# Mutating a minibinder against Callorhinchus milii S100

The site on Protein S100 from Callorhinchus milii mixes nonpolar helical surface with charged side chains and a loop whose backbone offers hydrogen bonds. A binder must cover the nonpolar parts without stranding polar groups that would otherwise face water.

Target sequence: MPSDLENAMLSLMAIFHKYSEKEGSKGSLSNSELKDLFKGELGCFLKNQKDEKAVDKIMADLDHNGDGTVDFQEFAILVISLTIACHEQFQKS

Starting minibinder, 94 residues: SNLKKKFLNKLKFPLYLIGILKGVSIEEFESKSRRIKAELRRRFPNFDEDDNLRIVGVLADFRKRTFTVPVFIPHDDDELAERYERIIRKILNQ

A model of the two together, with the target as the first chain:
């Protein structure tokens, strides 16, 4: 049986695929899929989830190839970075 | 469950994600981090980099020695955050 930590990792992978499989390339997130993911999954932790302009800027920063997509590694780095940033805030409060 | 609820109850300032450096060397990461902190300290007397700025550096490509560097602001003042954002984004794009 997977541990709580292993279930969190499975959930991370499952959420990525939930949004990346909606359109286009199934192994990566489009601009619209990233917006959907921010809106649906990160509303408590990430304040700029509803600002279309802010998400466009983030996608431009992540778009390594100029193809408008974000792969799983880039997504994982973002999620872990956000977790780190939130954990630091939590320890100070 | 109960522990998760305790974490959520203590999170008072959701983060703004301002921008991400991608594919940068350690030297560029460190240089831009120093420049952001210095410019915010210069322009904002109440700026405290430990409370108002979170720069995360992740070695993303070991062979190329390049980092992915998301920059967050844990702030609840939307107008001030926009002022920080303009300065931060200018430095990130240099």
């Amino acid at each position: 049986m997977p541990s709580d930590l292993e279930n969190a990792m499975l959930s991370l992978m499952a959420i990525f695929h939930k949004y990346s499989e909606k359109e286009g390339s199934k192994g990566s997130l489009s601009n619209s899929e990233l917006k959907d993911l921010f809106k649906g999954e990160l509303g408590c932790f990430l304040k700029n989830q509803k600002d279309e302009k802010a998400v466009d800027k983030i996608m431009a920063d992540l778009d390594h190839n100029g193809d408008g997509t974000v792969d799983f590694q880039e997504f994982a780095i973002l999620v872990i970075s956000l977790t780190i940033a939130c954990h630091e805030q939590f320890q100070k409060s | 469950s109960n522990l998760k609820k305790k974490f959520l109850n203590k999170l008072k300032f959701p983060l703004y994600l301002i921008g991400i450096l991608k594919g940068v060397s350690i030297e560029e990461f460190e240089s831009k981090s120093r420049r952001i902190k210095a410019e915010l300290r210069r322009r904002f007397p109440n700026f405290d980099e430990d409370d108002n700025l979170r720069i995360v550096g992740v070695l993303a490509d070991f062979r190329k020695r390049t980092f992915t560097v998301p920059v967050f602001i844990p702030h609840d003042d939307d107008e001030l955050a926009e002022r920080y954002e303009r300065i931060i984004r200018k430095i990130l794009n240099q």

All structures and binding outcomes here are computed, and none has been measured. Each mutant is built from and compared with the parent, the best design up to that point. Mutations always refer to the binder.

## F7T and I20M

This mutant is a far poorer predicted binder. In the parent, Phe7 lies against target Phe90, while Ile20 touches target Leu62 and hydrogen-bonds to Asp61 through its backbone. The mutant cannot be placed reliably, so its contacts are unknown and neither mutation can be singled out.

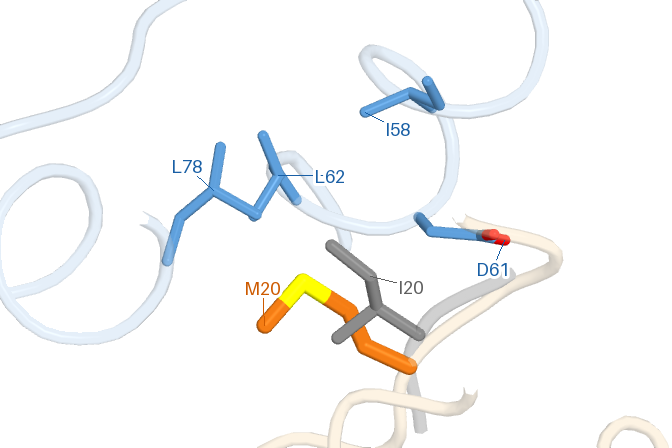
I20M near target Ile58, Asp61, Leu62 and Leu78, with the old side chain gray, the new one orange and target residues blue. Only one of the repeated predictions is pictured each time, with dashes for its possible hydrogen bonds; the description keeps to bonds found in a majority of the models.

## L8R and I18L

Predicted affinity is lower. Binder Leu8 grazes target Cys44 and Phe45, and binder Ile18 grazes target Ile58, whereas neither replacement keeps a lasting contact. Arginine may suit this nonpolar edge poorly, but such marginal contacts explain little.

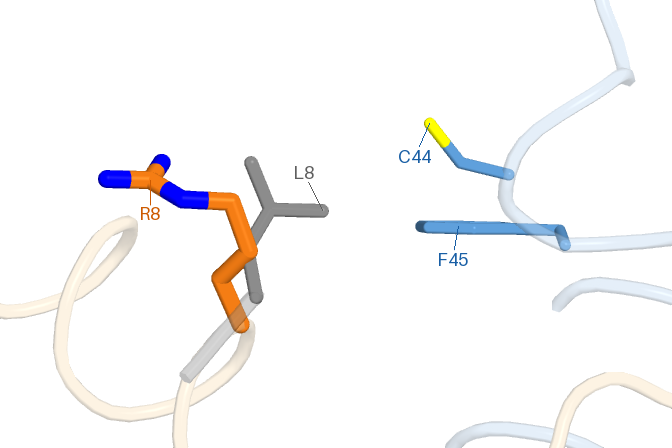
L8R beside target Cys44 and Phe45.

## I26R and H75T

The predicted effect is positive, and this mutant becomes the parent. Binder position 26 stays clear of the target, and Thr75 gives up the histidine's faint contact with target Lys47. Binder Leu15 also leaves target Leu82. The contacts do not account for the gain.

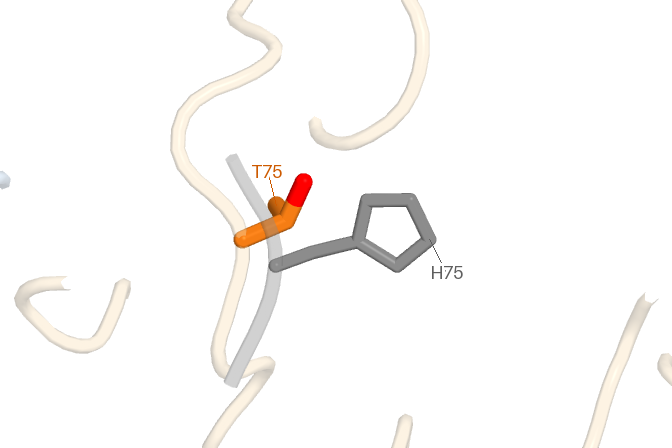
H75T, with no target residue near enough to draw.

## N46S and P74I

Predicted affinity is essentially unchanged, and the parent stays. Binder position 46 remains off the interface. Ile74 rests against target Gln89, which the proline only brushes, and binder Leu15 regains target Leu82, without evident benefit.

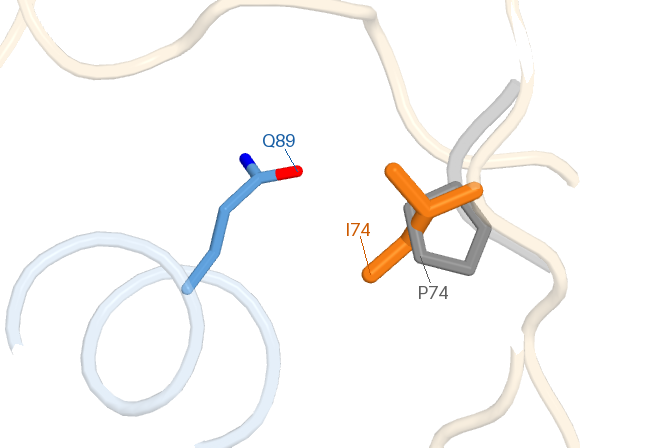
P74I beside target Gln89.

## F72E and E85M

The mutant ranks far lower and has no dependable modelled pose. The parent's Phe72 covers target Ser81, Leu82 and Ala85, and its Glu85 forms a salt bridge with target Lys57. Placing a carboxylate on that largely nonpolar patch is probably costly, although the salt bridge is removed at the same time.

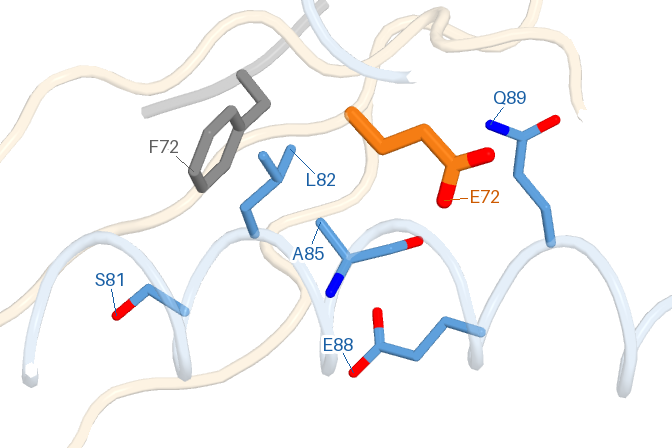
F72E, overlaid on the parent's pose, near target Ser81, Leu82, Ala85, Glu88 and Gln89.

## K12P, E49D and P74I

This combination is predicted to bind more tightly, and all three mutations carry forward. Binder Lys12 makes a backbone hydrogen bond to target Gln89; Pro12 instead sits against target Cys44. Binder Leu11 also reaches Cys44, and Phe13 pairs backbones with it while touching target Phe45. Binder Leu15 loses its backbone bond to Phe45.

Proline may steady this loop arrangement. That remains an inference, since Asp49, away from the target, and Ile74, again on target Gln89, arrive with it.

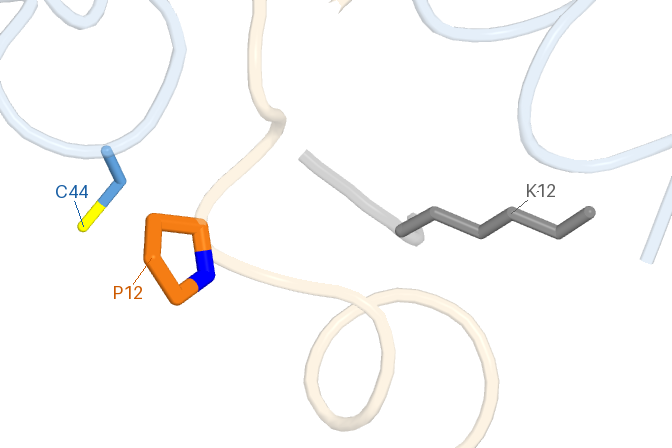
K12P beside target Cys44, with the old binder overlaid on the new pose.

## F7G, P12W and G19P

Predicted affinity falls sharply. Gly7 retains little of the phenylalanine's contact with target Phe90. Trp12 still touches target Cys44, but binder Phe13 loses its backbone bond there. Pro19 only skims target Asp61 and, lacking an amide hydrogen, may disturb the binder's first strand. Any of the three could contribute.

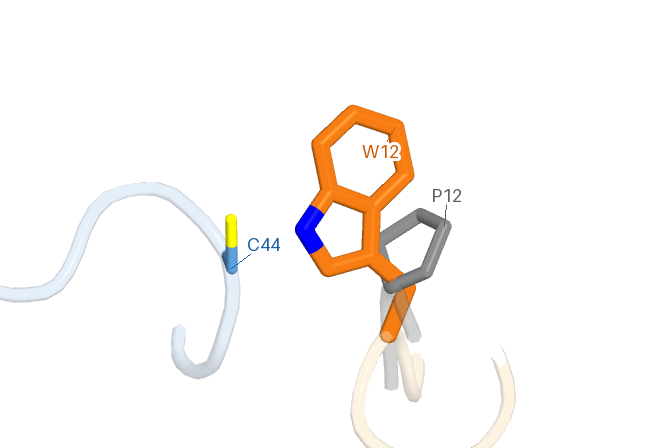
P12W beside target Cys44.

## P14N and T68A

The mutant is a poorer predicted binder. Asn14, like the proline, only brushes target Lys47, while Ala68 appears too short to maintain the threonine's contact with target Ile77. Binder Pro12 and Phe13 also lose their hold on target Cys44.

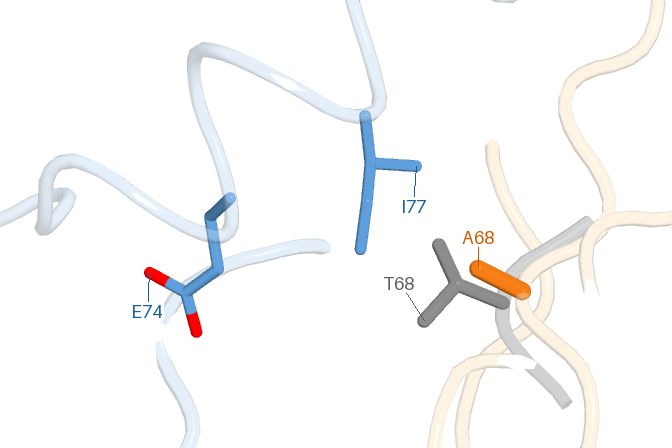
T68A near target Glu74 and Ile77.

## P14N, P70H and K90E

These mutations rank about level with the parent and are not kept. Binder Pro70 touches only target Ser81, whereas His70 hydrogen-bonds to it and also reaches target Ile77 and Leu78. Asn14 settles against target Lys47, and binder position 90 stays off the interface. The Pro12 and Phe13 contacts with target Cys44 are again lost, so gains and losses may cancel.

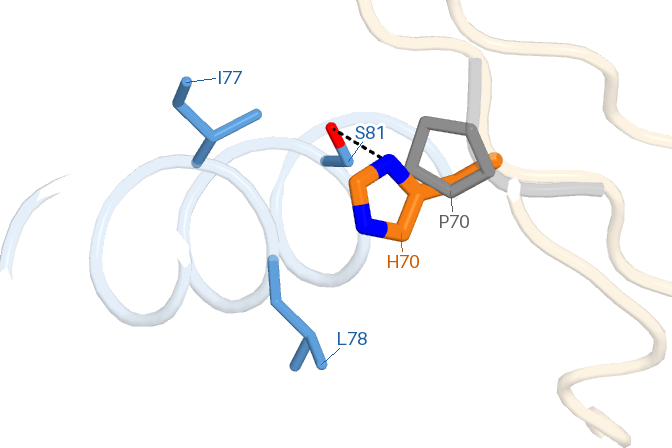
P70H near target Ile77, Leu78 and Ser81.

## L11N and E85D

The predicted effect is negative. Binder Leu11 lies on target Cys44 and Phe45, but polar Asn11 only skims Phe45 and Cys86, and binder Pro12 and Phe13 lose their contacts with that target loop. Asp85 preserves the salt bridge to target Lys57, making the leucine's loss the likelier cause.

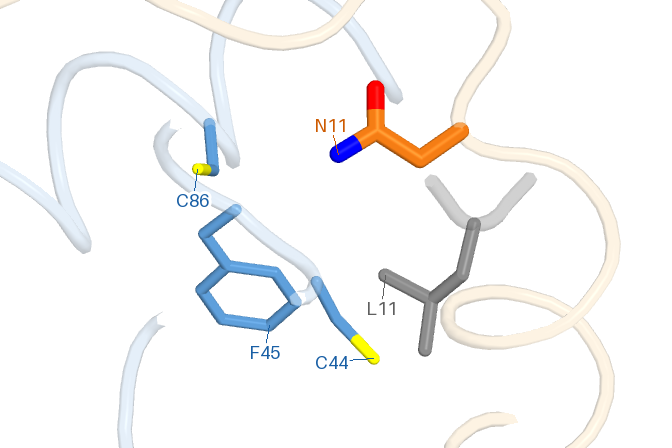
L11N near target Cys44, Phe45 and Cys86.

## P14F, G19M and R54M

This mutant is predicted to bind far more weakly, and no reliable pose emerges. The parent's Arg54 lies across target Ala85, forms a salt bridge with Glu88 and hydrogen-bonds to Gln89, despite the like charge of nearby Lys92. Methionine cannot reproduce those polar interactions. Binder Pro14 and Gly19 make little contact, but their replacement could also alter the backbone.

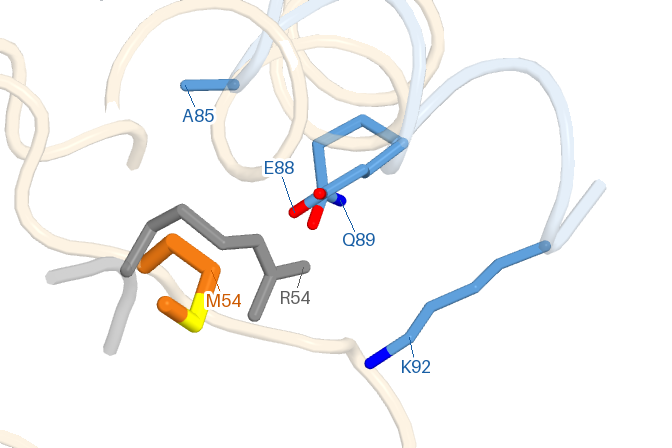
R54M, overlaid on the parent's pose, near target Ala85, Glu88, Gln89 and Lys92.

## Y16E and A60Q

Predicted affinity is much lower. Glu16 still lies along target Lys47 and Asn48, but loses the tyrosine's hydrogen bond to Lys47 and forms no salt bridge in return. Neighboring Leu17 withdraws from target Phe38 and Leu46. Gln60 keeps the backbone bond to target Gln73, which points tentatively to binder position 16.

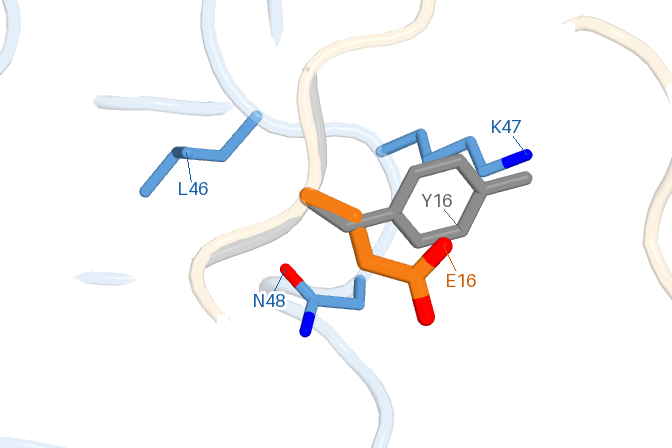
Y16E near target Leu46, Lys47 and Asn48.

## F7Q, D50E and T68L

The mutant ranks lower. Gln7 abandons target Phe90, as does binder Lys10, and binder Pro12 and Phe13 lose their contacts with target Cys44. Glu50 keeps the backbone bond to target Lys92, and Leu68 still touches target Ile77. Every replacement of binder Phe7 accompanies a predicted loss, suggesting that its aromatic contact matters.

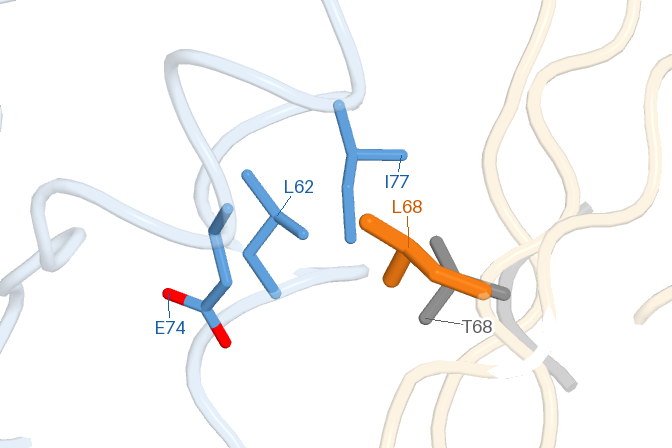
T68L near target Leu62, Glu74 and Ile77.

## Y16I, I18L and K22L

The predicted effect is strongly negative. Leu22 still touches target Leu62 and His64, but lacks the lysine's salt bridge to Glu74 and hydrogen bond to the Leu62 backbone. Ile16 loses the hydrogen bond to target Lys47, and binder Leu17 again leaves target Phe38 and Leu46. Leu18 remains marginal. The cost may be shared between binder positions 16 and 22.

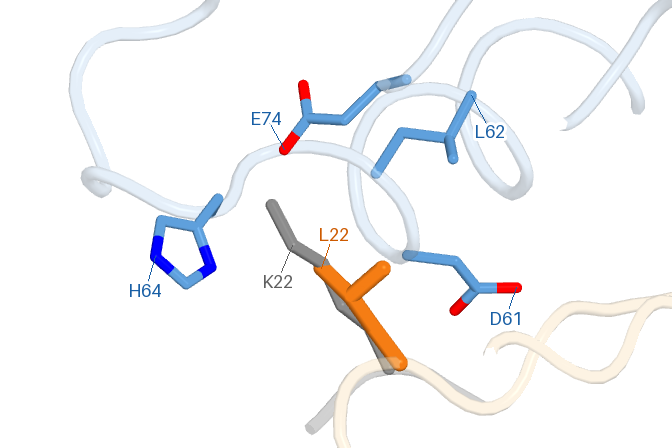
K22L near target Asp61, Leu62, His64 and Glu74.

## Y16R and L17T

This pair gives a much poorer predicted binder. Binder Leu17 fills a hydrophobic pocket formed by target Phe38, Leu46, Ile58 and Leu78, whereas the smaller, polar Thr17 reaches only Ile58. Arg16 keeps target Asn48 but loses Lys47, possibly through charge repulsion. All three replacements of binder Tyr16 accompany poorer filling of the pocket, so the tyrosine may help position its neighbor.

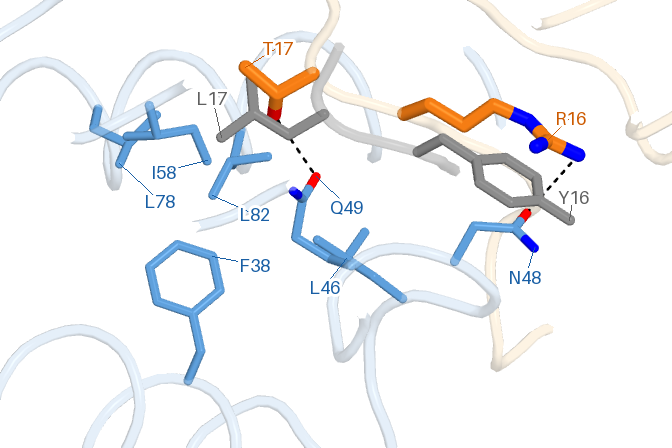
L17T and Y16R near target Phe38, Leu46, Asn48, Gln49, Ile58, Leu78 and Leu82.

## A60T and P70H

Predicted affinity is higher, and both mutations are kept. His70 again spans target Ile77, Leu78 and Ser81 and hydrogen-bonds to the serine, this time with the target Cys44 contacts intact. Thr60 grazes target Ile77 and gives up the backbone bond to Gln73, while binder Ile74 leaves target Gln89. Histidine plausibly supplies the gain, though it is never tested alone.

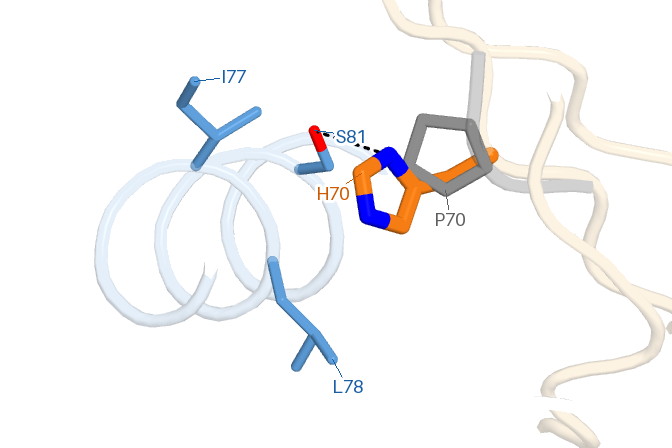
P70H near target Ile77, Leu78 and Ser81.

## The final design and what the site favors

The best design carries K12P, I26R, E49D, A60T, P70H, P74I and H75T. It has a confidently modelled interface and is a far better predicted binder than the start.

Final sequence: SNLKKKFLNKLPFPLYLIGILKGVSREEFESKSRRIKAELRRRFPNFDDDDNLRIVGVLTDFRKRTFTVHVFIITDDDELAERYERIIRKILNQ

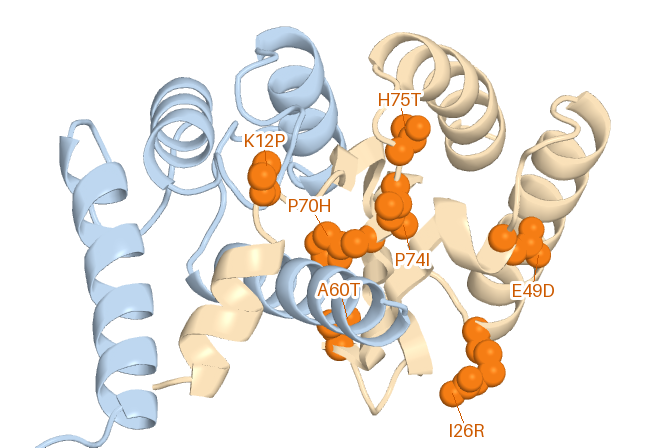
The final complex, with the target pale blue, the binder pale orange and side chains that differ from the start as orange spheres.

Because mutations come in groups, preferences at single positions are inferences. The predictions favor a binder strand that hydrogen-bonds along target Lys47 and Asn48, with Tyr16 beside them and Leu17 in the hydrophobic pocket. Binder Leu11, Pro12 and Phe13 suit the target's Cys44–Phe45 loop, and aromatic Phe7 suits target Phe90.

On the target helix spanning Ile77 to Ala85, the predictions favor Phe72 for nonpolar cover, His70 for packing plus a hydrogen bond, and retention of Thr68. Around this core they favor complementary charges: binder Lys22 with target Glu74, Arg54 with Glu88, and an acid at binder position 85 with target Lys57.

The changes to avoid, by these predictions, are small or polar replacements for the nonpolar anchors, nonpolar replacements for the salt-bridging residues, and substitution of binder Tyr16 or Gly19.